# Nanobody design against the Dps DNA-binding ferritin-like protein

Target, Dps: MATFVEFISQLHSAKQQSIVWHHQTTCFEVHKTLNNFYDEILGLIDGLVESTSGVYGRPQGYSVQTLKDYVDVQTTYNYFVDLYNYIQTQRAGVYQDTWIQNQIDEVAQLVAETTYLLTLD

Starting nanobody binder, numbered sequentially along the chain: QVQLVESGGGLVRTGGSLRLSCAASGSGINVIFFKWYRQAPGLQREWIATIVSNRFVDYASSVEGRFTGSRENEETVYLYLNNLEPEDTAVYYCEVITGRGGRTYWGQGTQVTVSS

Computed backbone of the complex, before any changes:
């Protein structure tokens, strides 16, 4: 189960990965979908960290994963599927306050929306 | 293994309303989003809505404004069919999307019949 800082680090990694793929893809629909994702996820990360830090203290030990170059829509789609499953399986190891879990629901919703939009032509 | 149960179909008069349900069950499933389709006799199956969350529902133009989708929880969605017309007569199917490569599962369907 992920600690809070590990969980947030995964979201930061997804944000940065989305920015890189946004710059590299030649597909206009993927380009726009990723733009929306990294803009929205930044706000959700900020809300989670600020609200939990007031109760549990400021986390330390952030890390980000090595970024990959864009390949195709299917690879990007599979990344967001994996991210959705990561969120839903790892969230139980994060703080169990209902208002924190509600914010994680917003993260899961954004990832699910992004996954759907990547299936459109 | 995922099981899907559509329910809530029936016979209704023109202008009537129905609520369809789709319930997914199975060990260890993480349903990402749900789709609704319908198939009238002799026609191809038609996508009508995708329900990701209560704040993200995408509709086919043929049903937008009349049908409303909602998500009760991780495993259950509803489709509210309002202002029904005879051309809405079809078997309505639910599909769930759960995995890599767009892995999907389908239900048996629920019949909606709209009489004039």
């Amino acid at each position: 189960m992920a600690t809070f800082v590990e969980f947030i680090s995964q979201l930061h990694s997804a944000k940065q990965q989305s920015i890189v793929w946004h710059h590299q893809t030649t597909c206009f629909e993927v380009h726009k979908t990723l733009n929306n994702f990294y803009d929205e996820i930044l706000g959700l990360i900020d809300g989670l960290v600020e609200s939990t830090s007031g109760v549990y203290g400021r986390p330390q030990g952030y890390s980000v994963q090595t970024l990959k170059d864009y390949v195709d829509v299917q690879t990007t789609y599979n990344y967001f599927v994996d991210l959705y499953n990561y969120i839903q399986t790892q969230r139980a190891g994060v703080y169990q306050d209902t208002w924190i879990q509600n914010q994680i629901d917003e993260v899961a919703q954004l990832v699910a929306e992004t996954t759907y939009l990547l299936t459109l032509d | 293994q995922v099981q899907l149960v559509e329910s809530g179909g029936g016979l209704v008069r023109t202008g009537g309303s129905l609520r369809l349900s789709c319930a997914a069950s199975g060990s260890g499933i993480n349903v990402i989003f749900f789709k609704w389709y319908r198939q009238a006799p002799g026609l191809q199956r038609e996508w009508i809505a995708t329900i990701v969350s209560n704040r993200f529902v995408d509709y086919a133009s043929s049903v937008e404004g009349r049908f409303t989708g909602s998500r009760e929880n991780e495993e259950t969605v509803y489709l509210y069919l309002n202002n029904l017309e005879p051309e809405d007569t079809a078997v309505y199917y639910c599909e769930v999307i759960t995995g890599r490569g767009g892995r999907t599962y389908w239900g048996q369907g629920t019949q909606v019949t709209v009489s004039s």

All structures and outcomes here came from a structural model and are plausible but untested predictions.

Trial 1. Two CDR2 mutations changed valine 52 to isoleucine and serine 53 to arginine. Val52 had packed against the target's Ala112, Glu113 and Tyr116, and Ser53 had hydrogen-bonded to its Gln109. The variant ranked far below the starting design, which remained the incumbent. No reliable binding position emerged, perhaps because one or both larger side chains crowded the target helix.

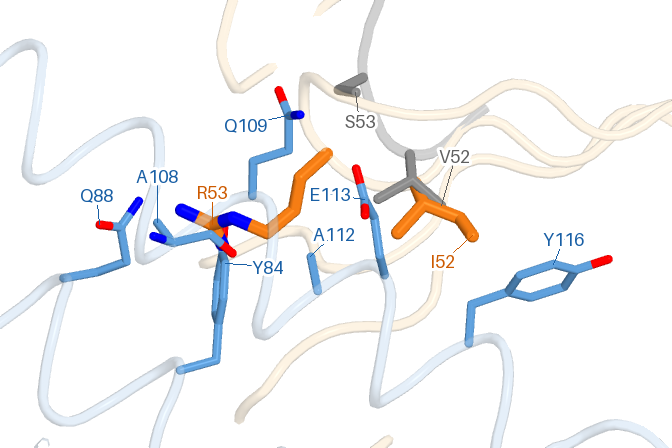
Valine 52 to isoleucine and serine 53 to arginine, overlaid on the earlier pose near target Gln109, Glu113 and Tyr116, with old side chains gray, new ones orange and target residues blue. The close-ups each come from a single predicted structure, whose polar contacts are dashed; the text counts only contacts that most of the models share.

Trial 2. In CDR3, the mutations were isoleucine 97 to valine and glycine 99 to alanine. Both old residues had grazed the target's Tyr77, and Gly99 also its Val81. Predicted affinity increased greatly, making this the incumbent. Val97 still only grazed Tyr77, while Ala99 packed against target Asn85. The binder's Arg100 lost its contact with target Asn78 and salt bridge to Asp82, and its Glu74 lost a hydrogen bond to target Tyr84. Alanine's methyl may have filled a gap or stiffened the loop, although neither mutation was tested alone.

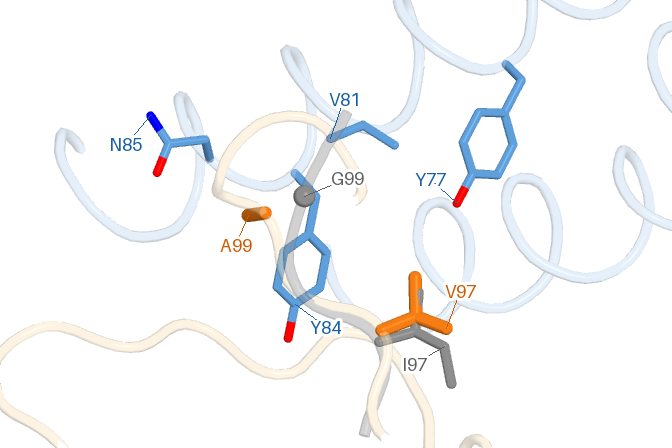
Glycine 99 to alanine and isoleucine 97 to valine, with target Tyr77, Val81, Tyr84 and Asn85.

Trial 3. The mutations were phenylalanine 33 to methionine, in CDR1, and serine 53 to glycine. Phe33 had rested on the target's Thr115 and Tyr116, and Ser53 had bonded to its Gln109. The result was expected to be a much weaker binder than the incumbent and could not be placed with confidence. Losing the flat ring, the hydroxyl or both may have been responsible.

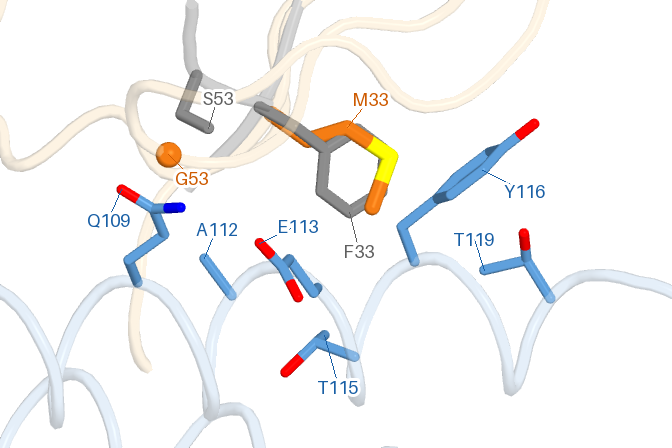
Phenylalanine 33 to methionine and serine 53 to glycine, overlaid on the earlier pose near target Gln109, Thr115 and Tyr116.

Trial 4. This trial changed phenylalanine 33 to tryptophan, beside the target's Thr115 and Tyr116, and glycine 102 to alanine, where CDR3 had brushed its Tyr77 and Val81. The pair ranked far lower. Trp33 kept Tyr116 but not Thr115, and Ala102 packed on Tyr77. These modest differences did not explain so large a drop.

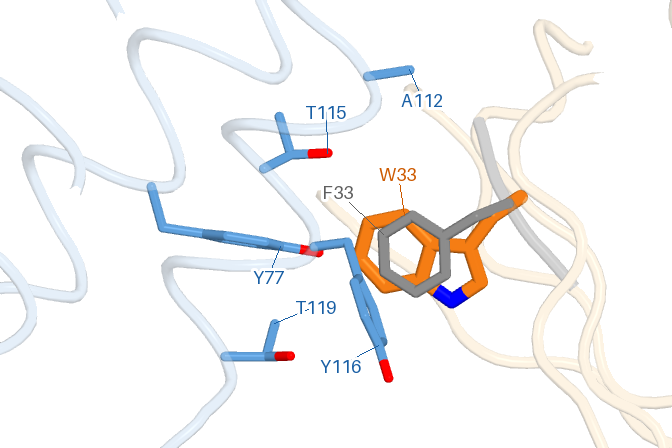
Phenylalanine 33 to tryptophan, with target Thr115 and Tyr116.

Trial 5. The mutations were isoleucine 32 to valine, in CDR1, and threonine 50 to lysine, in CDR2. Ile32 had nestled among the target's Val81, Tyr84, Ala112 and Thr115, while Thr50 had touched its Tyr116. Predicted affinity decreased sharply, and the model found no dependable pose. Valine may have underfilled a largely nonpolar patch, or the long, charged lysine may have fitted poorly against the tyrosine.

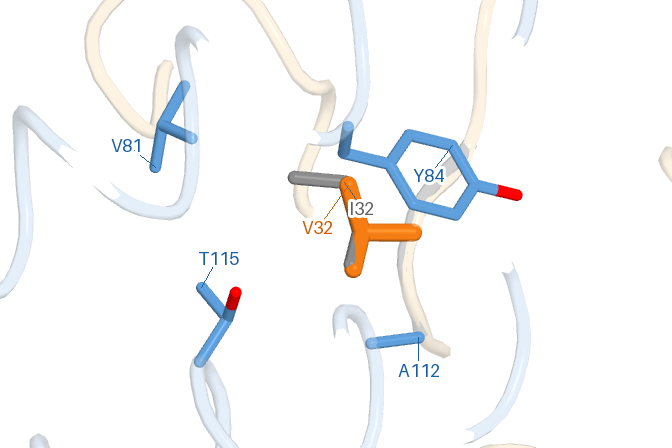
Isoleucine 32 to valine, overlaid on the earlier pose among target Val81, Tyr84, Ala112 and Thr115.

Trial 6. Valine 52 to isoleucine was paired with threonine 98 to asparagine. Val52 had contacted the target's Ala112, Glu113 and Tyr116, whereas Thr98 in CDR3 had only skimmed its Val81. The variant ranked well below the incumbent. Ile52 kept all three partners, but the binder shifted, Asn98 made no lasting contact, and the binder's Phe56 left target Leu117. The extra carbon at 52 may have displaced CDR2, though asparagine could also have contributed.

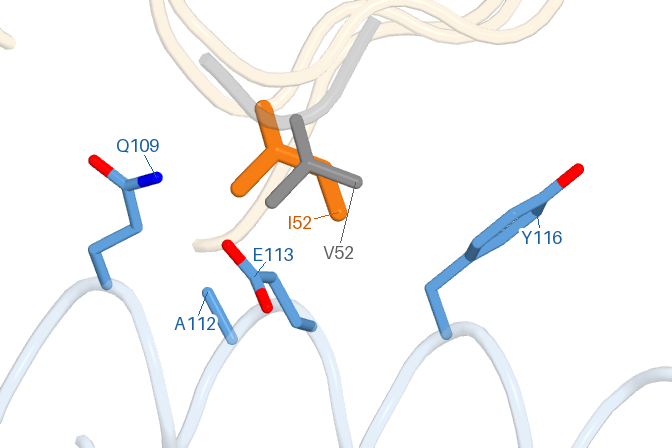
Valine 52 to isoleucine, with target Ala112, Glu113 and Tyr116.

Trial 7. A single mutation changed alanine 99 to leucine, where the binder had packed against the target's Asn85. This was expected to be a far weaker binder, and its placement became uncertain. The site probably had room for a methyl group but not a bulky, branched side chain.

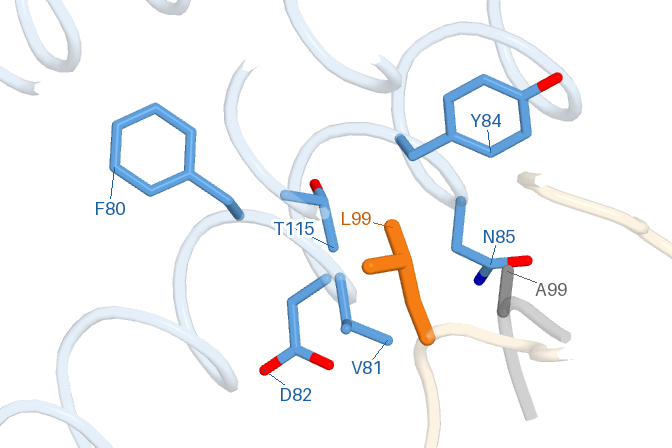
Alanine 99 to leucine, overlaid on the earlier pose near target Val81, Tyr84 and Asn85.

Trial 8. Phenylalanine 56 to leucine, in CDR2, came with threonine 104 to serine. Phe56 had lain against the target's Glu113, Tyr116 and Leu117; Thr104 had made no steady target contact. The variant ranked higher and became the incumbent. Leu56 retained the same three partners, and Ser104 stayed off the interface. The binder's Ser53 switched its hydrogen bond from target Gln109 to Glu113, its Arg55 gained packing on Glu113, and its Asn30 reached target Tyr84. The smaller leucine may have let CDR2 settle closer, but its effect was not separated from serine's.

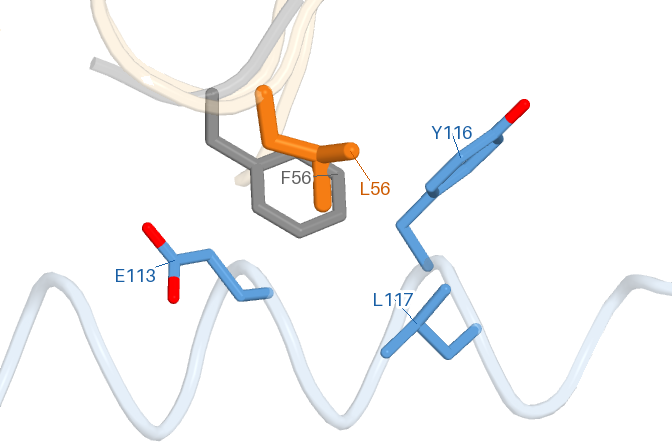
Phenylalanine 56 to leucine, with target Glu113, Tyr116 and Leu117.

Trial 9. The mutations were leucine 56 to serine and glycine 101 to lysine. Leu56 had covered the target's Glu113, Tyr116 and Leu117, and Gly101 in CDR3 had lightly touched its Val81. Predicted affinity decreased steeply, with no trustworthy pose. Serine was probably too small and polar to replace that packing, and lysine may have disturbed the loop.

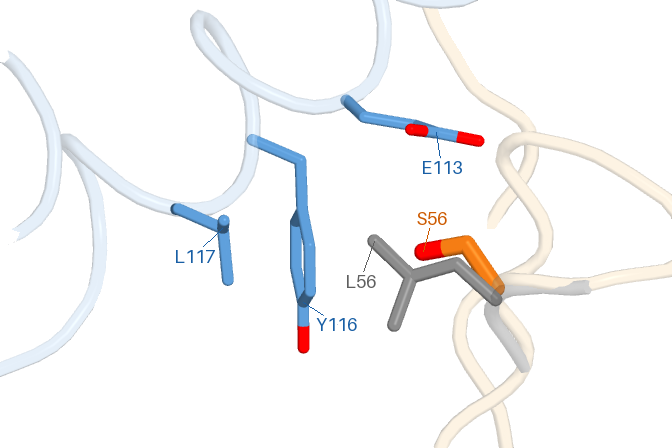
Leucine 56 to serine, overlaid on the earlier pose near target Glu113, Tyr116 and Leu117.

Trial 10. The only mutation was isoleucine 32 to alanine, amid the target's Val81, Tyr84, Ala112 and Thr115. It ranked far lower, and the binder had no well-defined position. Isoleucine had spanned two target helices, so removing three of its carbons likely took away a central hydrophobic anchor.

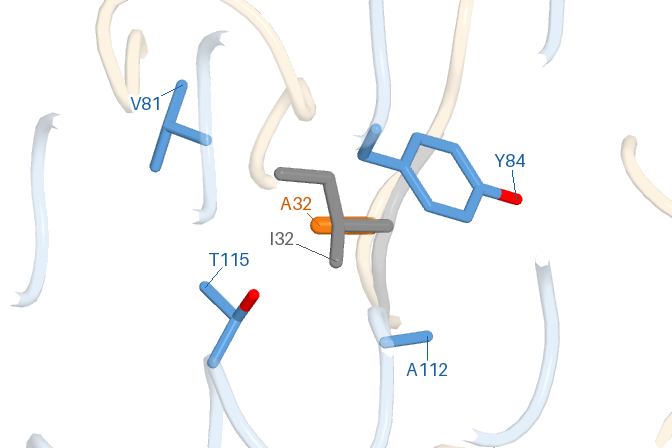
Isoleucine 32 to alanine, overlaid on the earlier pose among target Val81, Tyr84, Ala112 and Thr115.

Trial 11. In CDR2, the mutation was aspartate 58 to valine. Asp58 had both packed on and hydrogen-bonded to the target's Tyr116. The variant was expected to be a much weaker binder and could not be docked reliably. Valine's side chain cannot accept a hydrogen bond, which suggested that this tyrosine needed a polar partner as well as nonpolar cover.

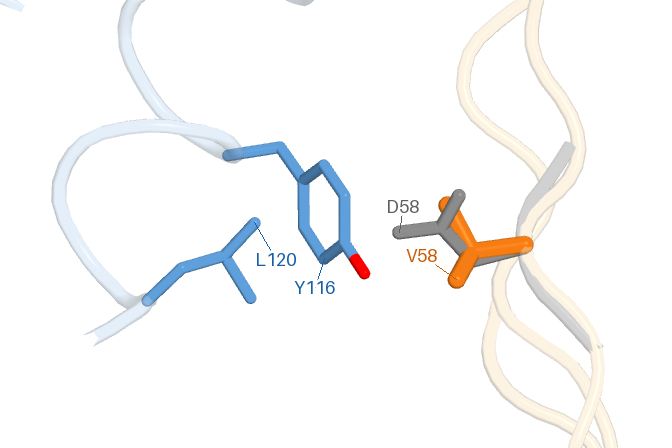
Aspartate 58 to valine, overlaid on the earlier pose near target Tyr116 and Leu120.

Trial 12. This trial combined arginine 55 to isoleucine with alanine 99 to histidine. Arg55 in CDR2 had formed a salt bridge with the target's Glu113, and Ala99 had touched its Asn85. Predicted affinity decreased greatly, leaving the pose unresolved. Isoleucine removed the positive charge, while histidine added bulk where leucine had already fared badly, so either could account for the drop.

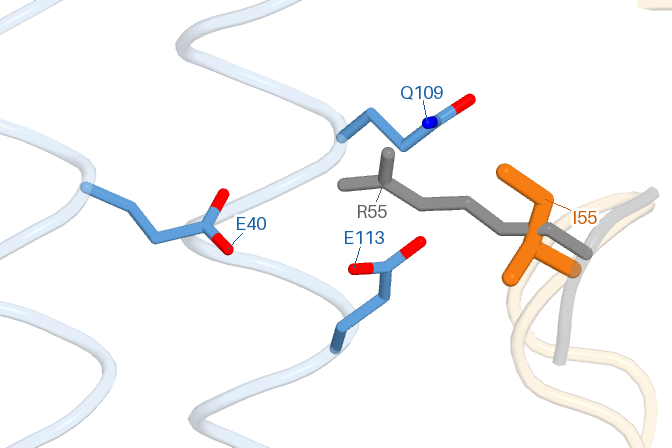
Arginine 55 to isoleucine, overlaid on the earlier pose near target Gln109 and Glu113.

Trial 13. The mutations were phenylalanine 33 to leucine and serine 53 to lysine. Phe33 had packed on the target's Thr115 and Tyr116; Ser53 had touched its Gln109 and bonded to its Glu113. The pair ranked far below the incumbent, without a convincing pose. Although lysine could complement glutamate, it may have been too long here, and leucine may have matched the tyrosine less well than a ring.

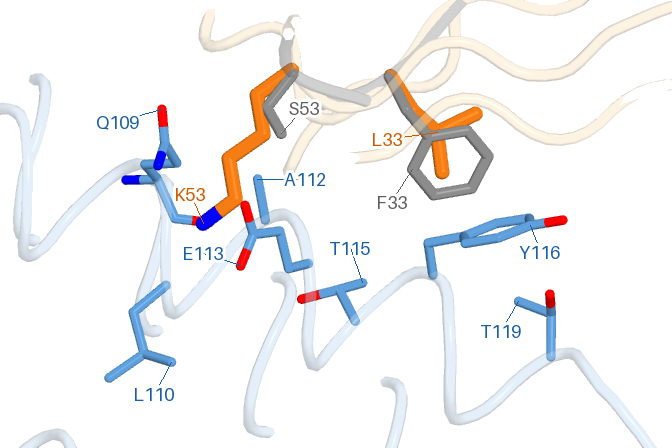
Phenylalanine 33 to leucine and serine 53 to lysine, overlaid on the earlier pose near target Gln109, Glu113, Thr115 and Tyr116.

Trial 14. One mutation changed threonine 50 to serine, next to the target's Tyr116. Predicted affinity decreased sharply, and no reliable placement was found. Serine kept the hydroxyl, so the missing methyl probably mattered, either for packing on the tyrosine or for supporting the binder's own strand.

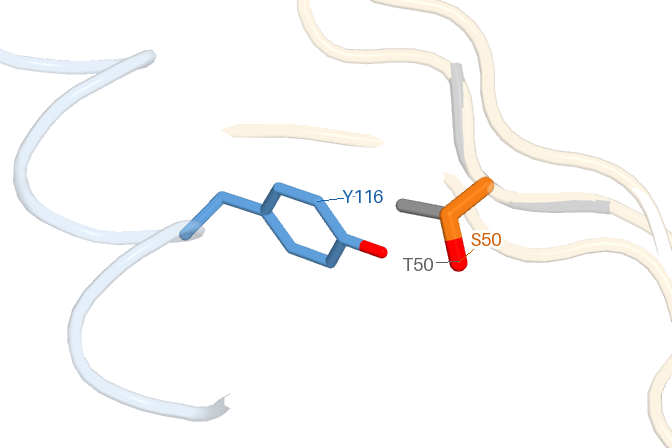
Threonine 50 to serine, overlaid on the earlier pose beside target Tyr116.

Trial 15. In CDR1, the mutation was asparagine 30 to tyrosine. Asn30 had packed on the target's Tyr84 and Gln88 and hydrogen-bonded to its Asn85. The variant was expected to be a stronger binder and took over as the incumbent. Tyr30 gave up that bond but kept both packing partners and reached target Thr89, while the binder's Ser53 gained packing on target Glu113. The ring's broader coverage of the helix likely outweighed the lost bond.

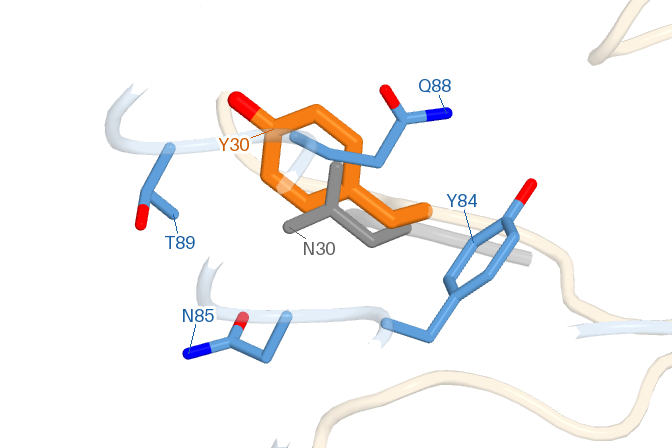
Asparagine 30 to tyrosine, with target Tyr84, Asn85, Gln88 and Thr89.

Trial 16. Tyrosine 30 to serine was combined with aspartate 58 to serine. Tyr30 had covered the target's Tyr84, Gln88 and Thr89, and Asp58 had bonded to its Tyr116. The variant ranked much lower, with its position in doubt. Serine offered little packing surface at 30 and, though polar, may have been a poorer hydrogen-bond partner at 58.

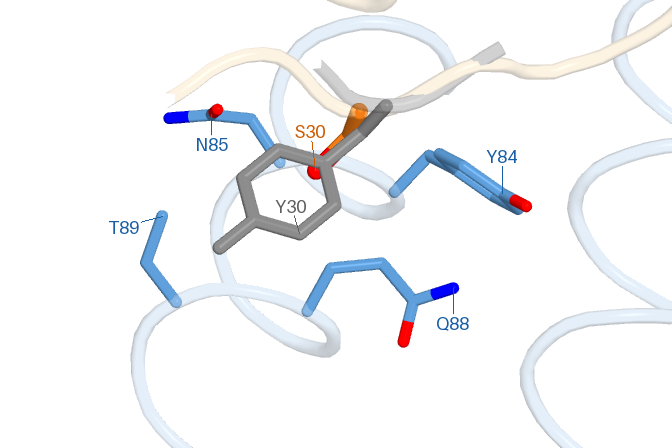
Tyrosine 30 to serine, overlaid on the earlier pose near target Tyr84, Gln88 and Thr89.

Trial 17. The mutations were isoleucine 32 to phenylalanine and arginine 55 to phenylalanine. Ile32 had sat among the target's Val81, Tyr84, Ala112 and Thr115, and Arg55 had paired with its Glu113. A far weaker binder was expected, and the model could not settle on a pose. One ring may have overfilled the hydrophobic patch, while the other could not form the salt bridge.

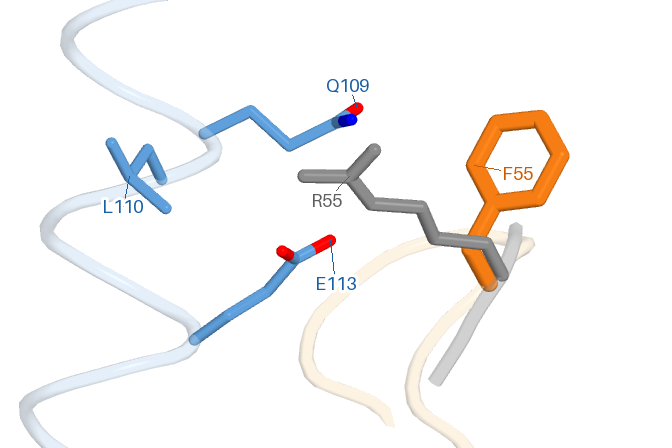
Arginine 55 to phenylalanine, overlaid on the earlier pose near target Gln109, Leu110 and Glu113.

Trial 18. This trial changed tyrosine 30 to asparagine, beside the target's Tyr84, Gln88 and Thr89, and valine 52 to isoleucine, against its Ala112, Glu113 and Tyr116. Predicted affinity decreased greatly, and no credible pose remained. The variant differed from the trial 8 design only by Ile52, and that design had held its place, which pointed to a tight size limit at 52.

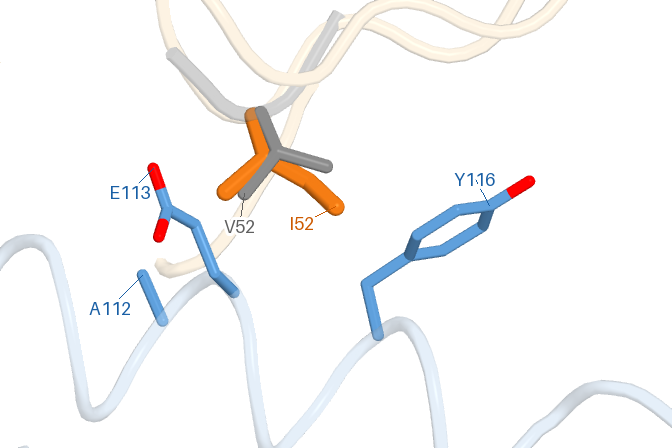
Valine 52 to isoleucine, overlaid on the earlier pose near target Ala112, Glu113 and Tyr116.

Trial 19. The mutations were isoleucine 32 to threonine and glycine 102 to leucine. Ile32 had contacted the target's Val81, Tyr84, Ala112 and Thr115, and Gly102 had brushed its Tyr77 and Val81. The variant ranked far lower. Thr32 kept only Tyr84 and Ala112, and Leu102 had no steady contact. The binder's Arg100 regained target Asn78 and the Asp82 salt bridge, but its Ala99 lost target Asn85. A smaller, more polar anchor, a rearranged CDR3 or both probably cost more than the salt bridge returned.

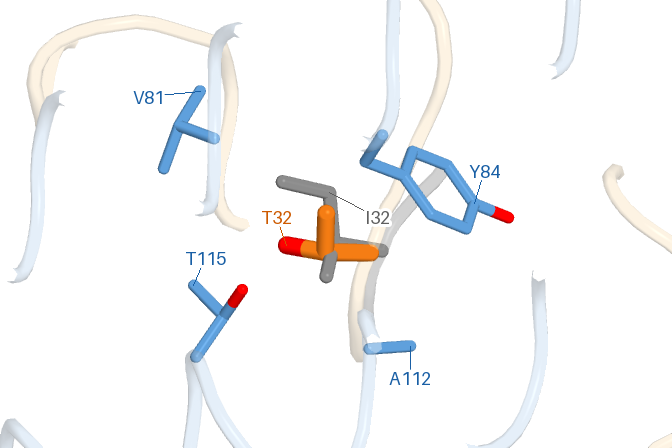
Isoleucine 32 to threonine, with target Val81, Tyr84, Ala112 and Thr115.

The best design was that of trial 15, which ranked far above the start and had a confidently modelled interface. It carried asparagine 30 to tyrosine, phenylalanine 56 to leucine, isoleucine 97 to valine, glycine 99 to alanine and threonine 104 to serine.

Final sequence: QVQLVESGGGLVRTGGSLRLSCAASGSGIYVIFFKWYRQAPGLQREWIATIVSNRLVDYASSVEGRFTGSRENEETVYLYLNNLEPEDTAVYYCEVVTARGGRSYWGQGTQVTVSS

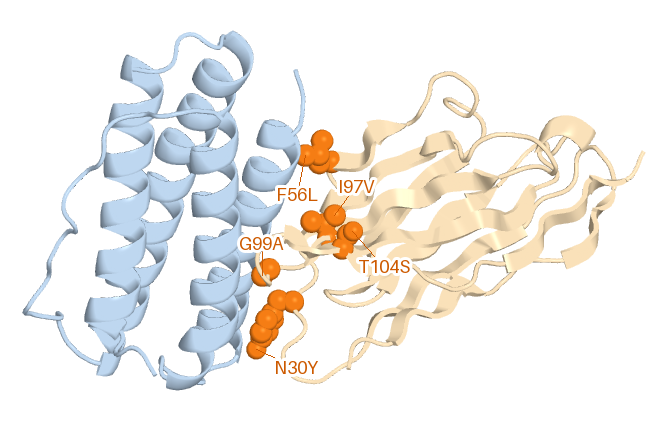
The whole final complex, with the target pale blue, the binder pale orange and side chains that differ from the start as orange spheres.

The predictions favored a binder that gripped two target helices mainly through CDR1 and CDR2. Binder position 32 called for isoleucine to bridge the target's Val81 and Tyr84 with its Ala112 and Thr115. Nearby, a broad tyrosine ring at binder position 30 and a small alanine at 99 suited the surface around target Tyr84 and Asn85, and the backbone of binder Val31 hydrogen-bonded to Tyr84. Target Tyr116 was best surrounded by the binder's Phe33, Thr50, Val52 and Leu56, with Asp58 supplying a hydrogen bond. Target Glu113 paired with a short hydroxyl side chain at binder position 53 and a positive arginine at 55, although the evidence for 33, 53, 55 and 56 came only from paired mutations.

The predictions argued against trimming binder positions 32 or 50, enlarging 52, putting bulky residues at 99, or removing the polar partner at 58. The salt bridge from binder Arg100 to target Asp82 appeared dispensable. Overall, the model favored closely sized side chains, with added bulk paying off most clearly at position 30.